Side-chain replacements in a nanobody against an RNA 2',3'-cyclic phosphodiesterase

The target was the RNA 2',3'-cyclic phosphodiesterase from Thalassospira.

Target sequence: MRLFVGVEIPHDIAVELYPLGRAIKGLDAQTPENMHITLKFIGNVDPGLAGEIDQALSQVAFEPFDLQVSGLDMFASSRKVRIFWAGVKDQPALRLLANRVENALVALDECPDMDMRKFTPHITLGRNRDAARASIEQAIVDHGDVSSRVFTVDRFCLYESHSTVDGPEFRVIAAYDGKDGPIQEPDLTGAFVTEDFQ

Starting nanobody, numbered sequentially along the chain: EVQLLESGGGEVQPGGSLRLSCAASGFTISSYFMSWYRQAPGKQREWVSEIRPSGAKTYAESVKGRFTISRDNAKNTLYLQMSSLRAEDTAVYYCAKQIPVGNYIEVDHWGQGTLVTVKP

All structures and all gains or losses in binding were computed predictions, and none was checked by experiment.

Trial 1. The nanobody received threonine in place of Tyr104, a CDR3 residue that lay against Arg117, Lys118 and Phe119 on a strand of the target. The variant was predicted to bind more weakly than the starting design. It could not be placed reliably on the target, so its contacts were unknown. A short, branched threonine probably could not cover the surface spanned by the tyrosine ring, although both carry a hydroxyl.

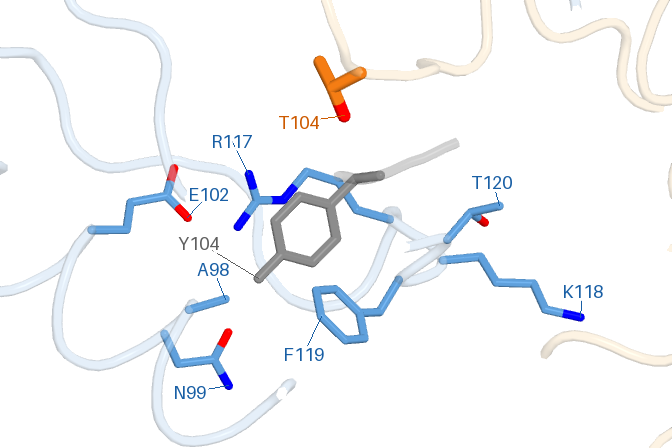
Threonine (orange) in place of Tyr104 (gray), overlaid on the starting pose, with target residues in blue, including Arg117, Lys118 and Phe119. Here and below, any dashes link polar atoms that lie close in one sampled model; the text goes by what most predictions agree on, which may be fewer bonds.

Trial 2. Threonine was put in place of Phe33 in CDR1, whose ring rested on the target's Phe75, Trp85 and Thr120. Binding was predicted to be weaker than for the starting design, and no dependable model of the complex emerged. The two aromatic target residues offered a broad nonpolar surface, which threonine was likely too small to reach across.

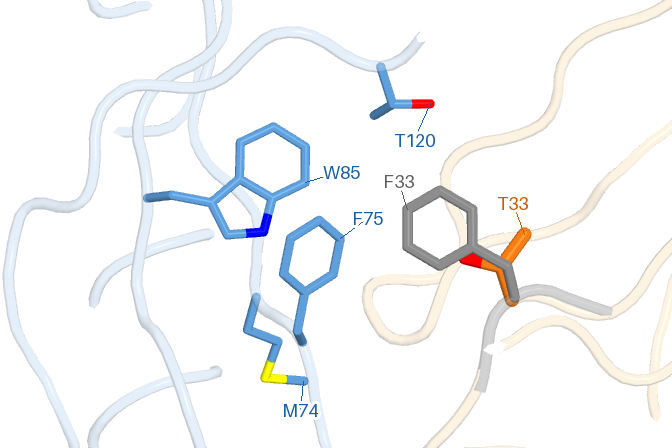
Threonine in place of Phe33, overlaid on the starting pose near target Met74, Phe75, Trp85 and Thr120.

Trial 3. Aspartate in place of the nanobody's Phe33 altered the same contact with target Phe75, Trp85 and Thr120. This design was also predicted to bind more weakly than the start, and its position on the target was uncertain. Besides removing the ring, the replacement would have brought a carboxylate to a largely nonpolar patch, where little could repay the cost of stripping away its water.

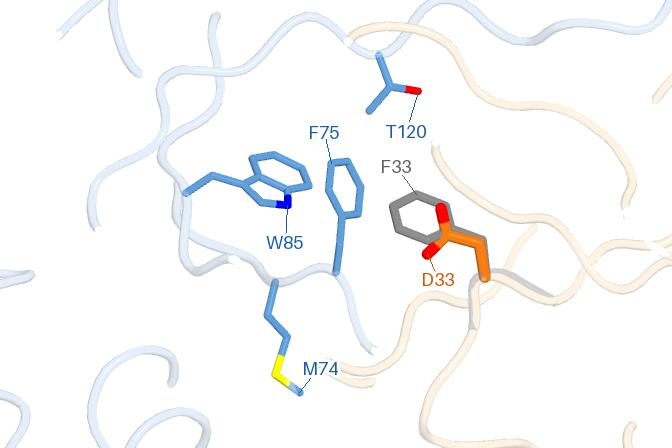
Aspartate in place of Phe33, overlaid on the starting pose beside target Phe75, Trp85 and Thr120.

Trial 4. In CDR3, glutamine stood in place of Gly102, which had only grazed the target's His122. The prediction was for weaker binding than the starting design, with no trustworthy bound structure. So faint an original contact did not explain the loss. Glycine may have allowed a backbone bend that the loop needed, or there may have been no room for a side chain.

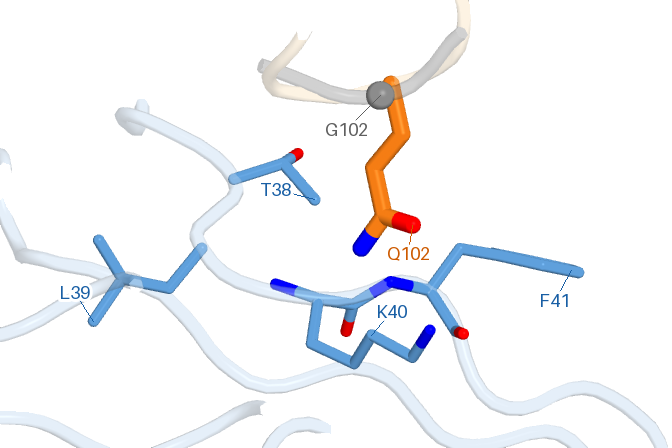
Glutamine in place of Gly102, overlaid on the starting pose near target Thr38, Leu39, Lys40 and Phe41.

Trial 5. Threonine was tried in place of the nanobody's Gly102, at the fringe of target His122. Relative to the start, the variant was predicted to bind more weakly, and its contacts could not be established. Threonine branches close to the backbone and restricts its angles, which would suit this position poorly if the loop relied on glycine's freedom.

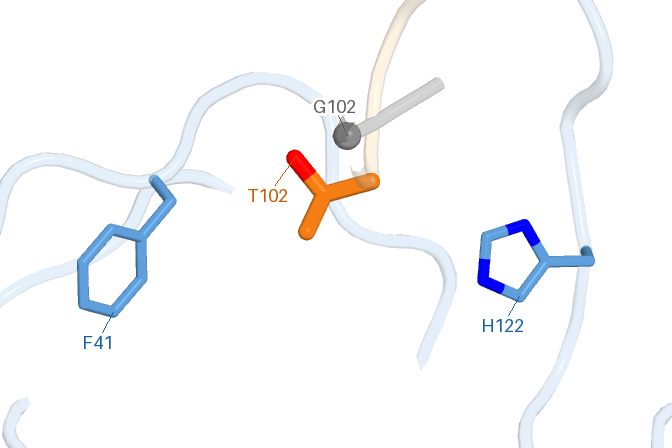
Threonine in place of Gly102, overlaid on the starting pose with target Phe41 and His122.

Trial 6. The replacement was glutamate in place of Asn103 in CDR3. The asparagine had hydrogen-bonded to the backbone of target Thr38 and Leu39, leaned on Phe119 and paired main chain to main chain with Thr120. The design was predicted to bind more weakly than the start, and its bound arrangement remained unresolved. An amide can both donate and accept hydrogen bonds, whereas a carboxylate only accepts, so the lost donor or the added charge may have been responsible.

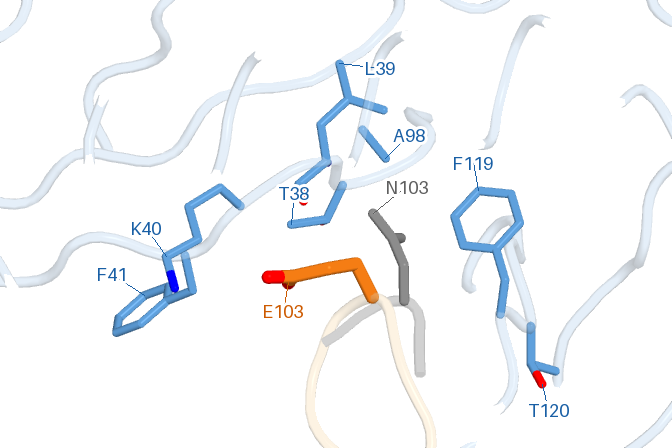
Glutamate in place of Asn103, overlaid on the starting pose among target Thr38, Leu39, Phe119 and Thr120.

Trial 7. Tryptophan went in place of Phe33, the CDR1 residue facing the target's Phe75, Trp85 and Thr120. The variant was predicted to bind about as tightly as the starting design, which remained the best design so far. The indole kept the contacts with target Phe75 and Thr120 but lost the one with Trp85. The patch apparently accepted a larger, mostly nonpolar ring without rewarding its extra area.

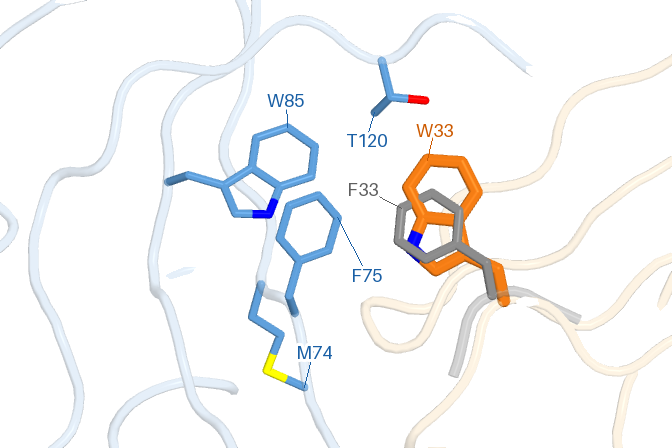
Tryptophan in place of Phe33, with target Met74, Phe75, Trp85 and Thr120.

Trial 8. With methionine in place of Tyr104, CDR3 presented a different side chain where the ring had met target Arg117, Lys118 and Phe119. Predicted binding was weaker than for the start, and the modelled complex was too uncertain to interpret. Together with the threonine result, this suggested that neither a hydroxyl nor a flexible nonpolar chain could stand in for the broad, flat tyrosine.

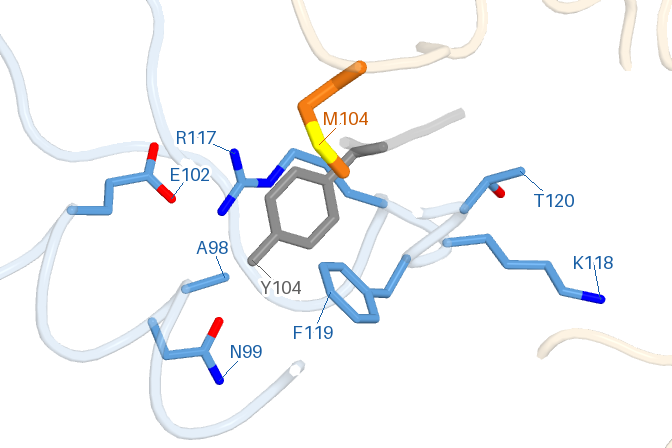
Methionine in place of Tyr104, overlaid on the starting pose beside target Arg117, Lys118 and Phe119.

Trial 9. Tyrosine was introduced in place of the nanobody's Asn103, which had touched target Phe119 and bonded to the backbone of Thr38, Leu39 and Thr120. This variant was predicted to bind more weakly than the starting design. No reliable placement was found for it. A bulky, rigid ring probably could not present a polar group to the target backbone as the amide had.

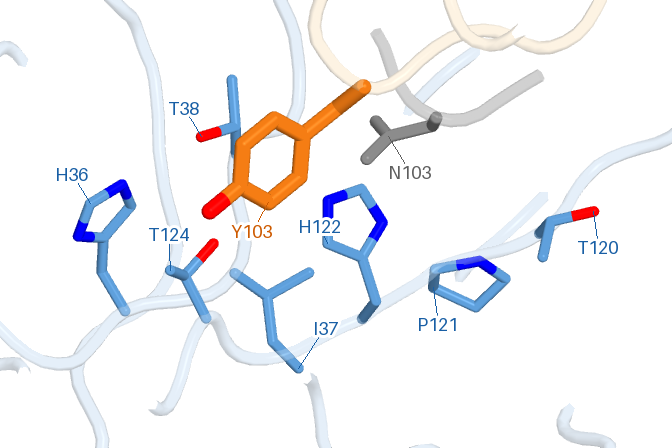
Tyrosine in place of Asn103, overlaid on the starting pose near target His36, Thr38, Thr120 and His122.

Trial 10. CDR3 received serine in place of Ile105, whose side chain had touched target Phe75 and Thr120 while its backbone hydrogen-bonded to that of Lys118. Predicted binding was about the same as for the start, and the replacement was not carried forward. Serine kept the backbone bond but gave up both side-chain contacts. The main chain therefore seemed to matter more here than the nonpolar bulk of isoleucine.

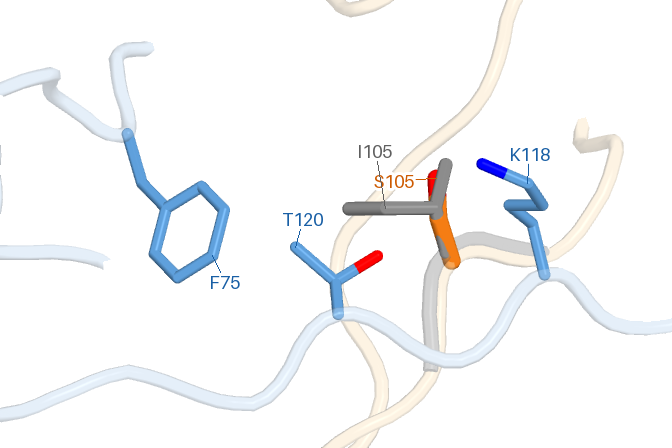
Serine in place of Ile105, with target Phe75, Lys118 and Thr120.

Trial 11. Alanine in place of Gly102 added a methyl group where the nanobody had just brushed target His122. The design was predicted to bind more weakly than the start and had no well-defined position on the target. The contacts offered no explanation. Since small, branched and long side chains had all fared worse, a need for glycine's backbone geometry was the simplest inference.

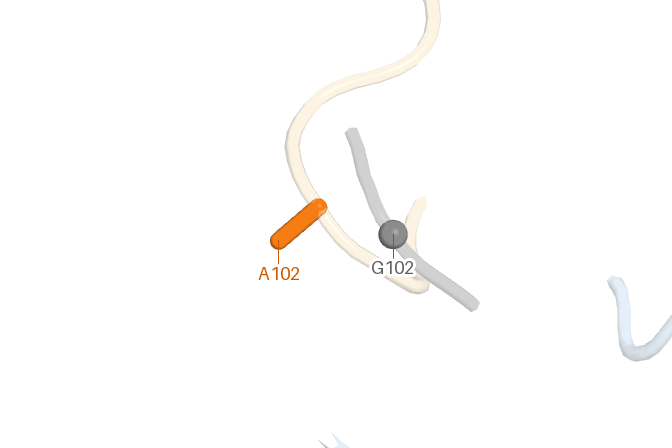
Alanine in place of Gly102, overlaid on the starting pose, with no target residue near enough to be drawn.

Trial 12. In CDR2, asparagine was put in place of Pro53, which had sat against the target's Met74. Weaker binding than the starting design was predicted, and the new contacts could not be assigned with confidence. Proline offers a small nonpolar surface and also stiffens a loop. The polar, more flexible asparagine may have sacrificed either advantage or both.

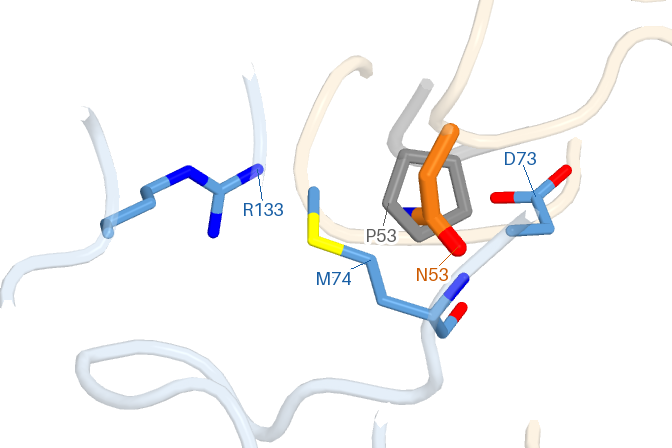
Asparagine in place of Pro53, with target Asp73, Met74 and Arg133.

Trial 13. Tyrosine in place of the nanobody's Phe33 added a hydroxyl to the ring that met target Phe75, Trp85 and Thr120. Compared with the start, the variant was predicted to bind more weakly, and its complex was poorly defined. Because tryptophan had been tolerated, size alone was an unlikely cause. More plausibly, the tip of the ring pointed toward a spot where a hydroxyl found no room or no hydrogen-bonding partner.

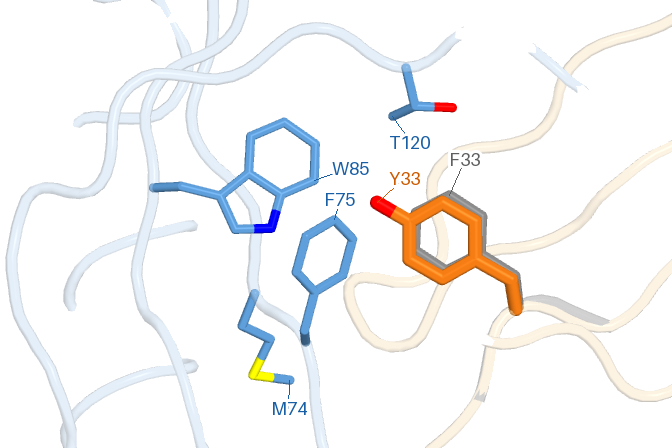
Tyrosine in place of Phe33, overlaid on the starting pose beside target Phe75, Trp85 and Thr120.

Trial 14. Glutamine in place of Asn103 lengthened by a methylene the CDR3 residue that had bonded to the backbone of target Thr38, Leu39 and Thr120 and touched Phe119. The variant was predicted to bind far more tightly than the start and became the best design so far. Glutamine lost the bond to target Thr38, kept the other interactions and also settled against Leu39. The longer neutral amide probably filled the space better while still reaching the backbone. Glutamate, of nearly the same shape, had fared worse than asparagine, so length alone did not seem sufficient.

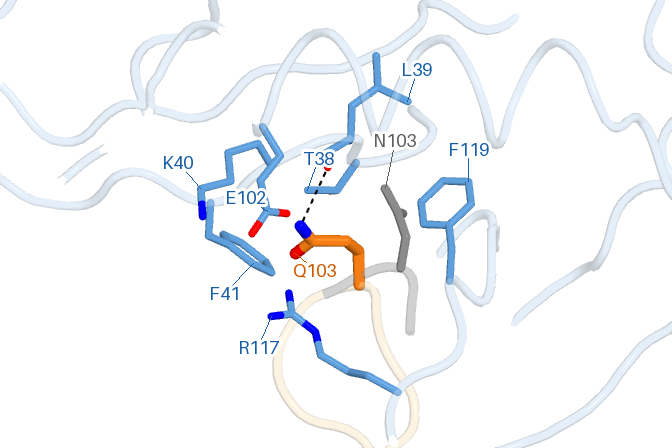
Glutamine in place of Asn103, with target residues including Thr38, Leu39, Lys40 and Phe119.

Trial 15. The design carrying Gln103 received aspartate in place of Pro100, a CDR3 residue that had rested on target Phe75. It was predicted to bind far more weakly than the best design so far, and no credible bound structure was obtained. Proline rings pair well with aromatic faces, whereas a negative charge is poorly suited to them. The replacement may also have loosened the loop, and proline was retained.

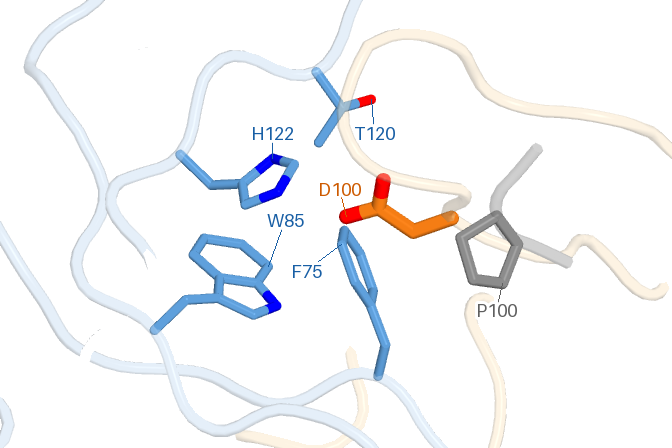
Aspartate in place of Pro100, overlaid on the earlier pose with target Phe75, Trp85, Thr120 and His122.

Trial 16. Threonine was put in place of Ile105 in the Gln103 design, where the isoleucine had contacted target Phe75 and Thr120 and paired with the backbone of Lys118. This variant was predicted to bind more tightly than the best design so far and took its place. Threonine left target Phe75 but kept the backbone bond and the contact with Thr120, to which it now also hydrogen-bonded. Elsewhere, nanobody Val107 gained a main-chain hydrogen bond with target Met116, while nanobody Tyr32 lost a hydrogen bond to target Ser78 and nanobody Arg52 lost contact with target Asp73. Threonine probably helped by combining a hydroxyl with a branched shape, although serine had been tried only alongside Asn103, which made that comparison indirect.

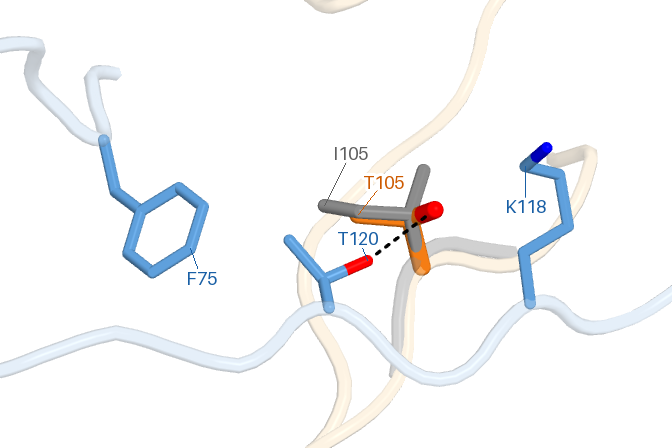
Threonine in place of Ile105, with target Phe75, Lys118 and Thr120.

The best design overall carried glutamine in place of Asn103 and threonine in place of Ile105, and it was predicted to bind far more tightly than the starting nanobody. Its complex was modelled with confidence.

Final sequence: EVQLLESGGGEVQPGGSLRLSCAASGFTISSYFMSWYRQAPGKQREWVSEIRPSGAKTYAESVKGRFTISRDNAKNTLYLQMSSLRAEDTAVYYCAKQIPVGQYTEVDHWGQGTLVTVKP

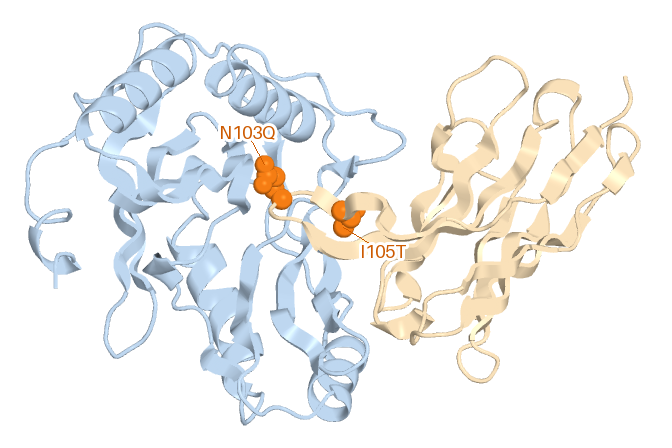
The whole final complex, with the target pale blue, the nanobody pale orange and the side chains of its Gln103 and Thr105 as orange spheres.

The predictions favored a binder whose CDR3 ran alongside the target from Met116 to Thr120, with nanobody Gln103, Thr105 and Val107 bonding backbone to backbone with target Thr120, Lys118 and Met116, respectively. Within that loop they favored glycine at 102, a long neutral amide at 103, tyrosine at 104 and a small, branched side chain with a hydroxyl at 105. The target's aromatic patch around Phe75 was best met by the nonpolar rings of nanobody Pro100 and Phe33, with tryptophan tolerated at 33, and target Met74 by nanobody Pro53. Hydrogen bonds from nanobody Ser30 and Ser31 to target Arg133, and from nanobody Ser54 to target Asp73, also appeared in the final model, but their worth was not tested.

The predictions disfavored a side chain at binder position 102, a carboxylate at 33, 100 or 103, threonine or tyrosine at 33, and asparagine at 53. They also weighed against a bulky ring at 103 and against giving up the ring at 104.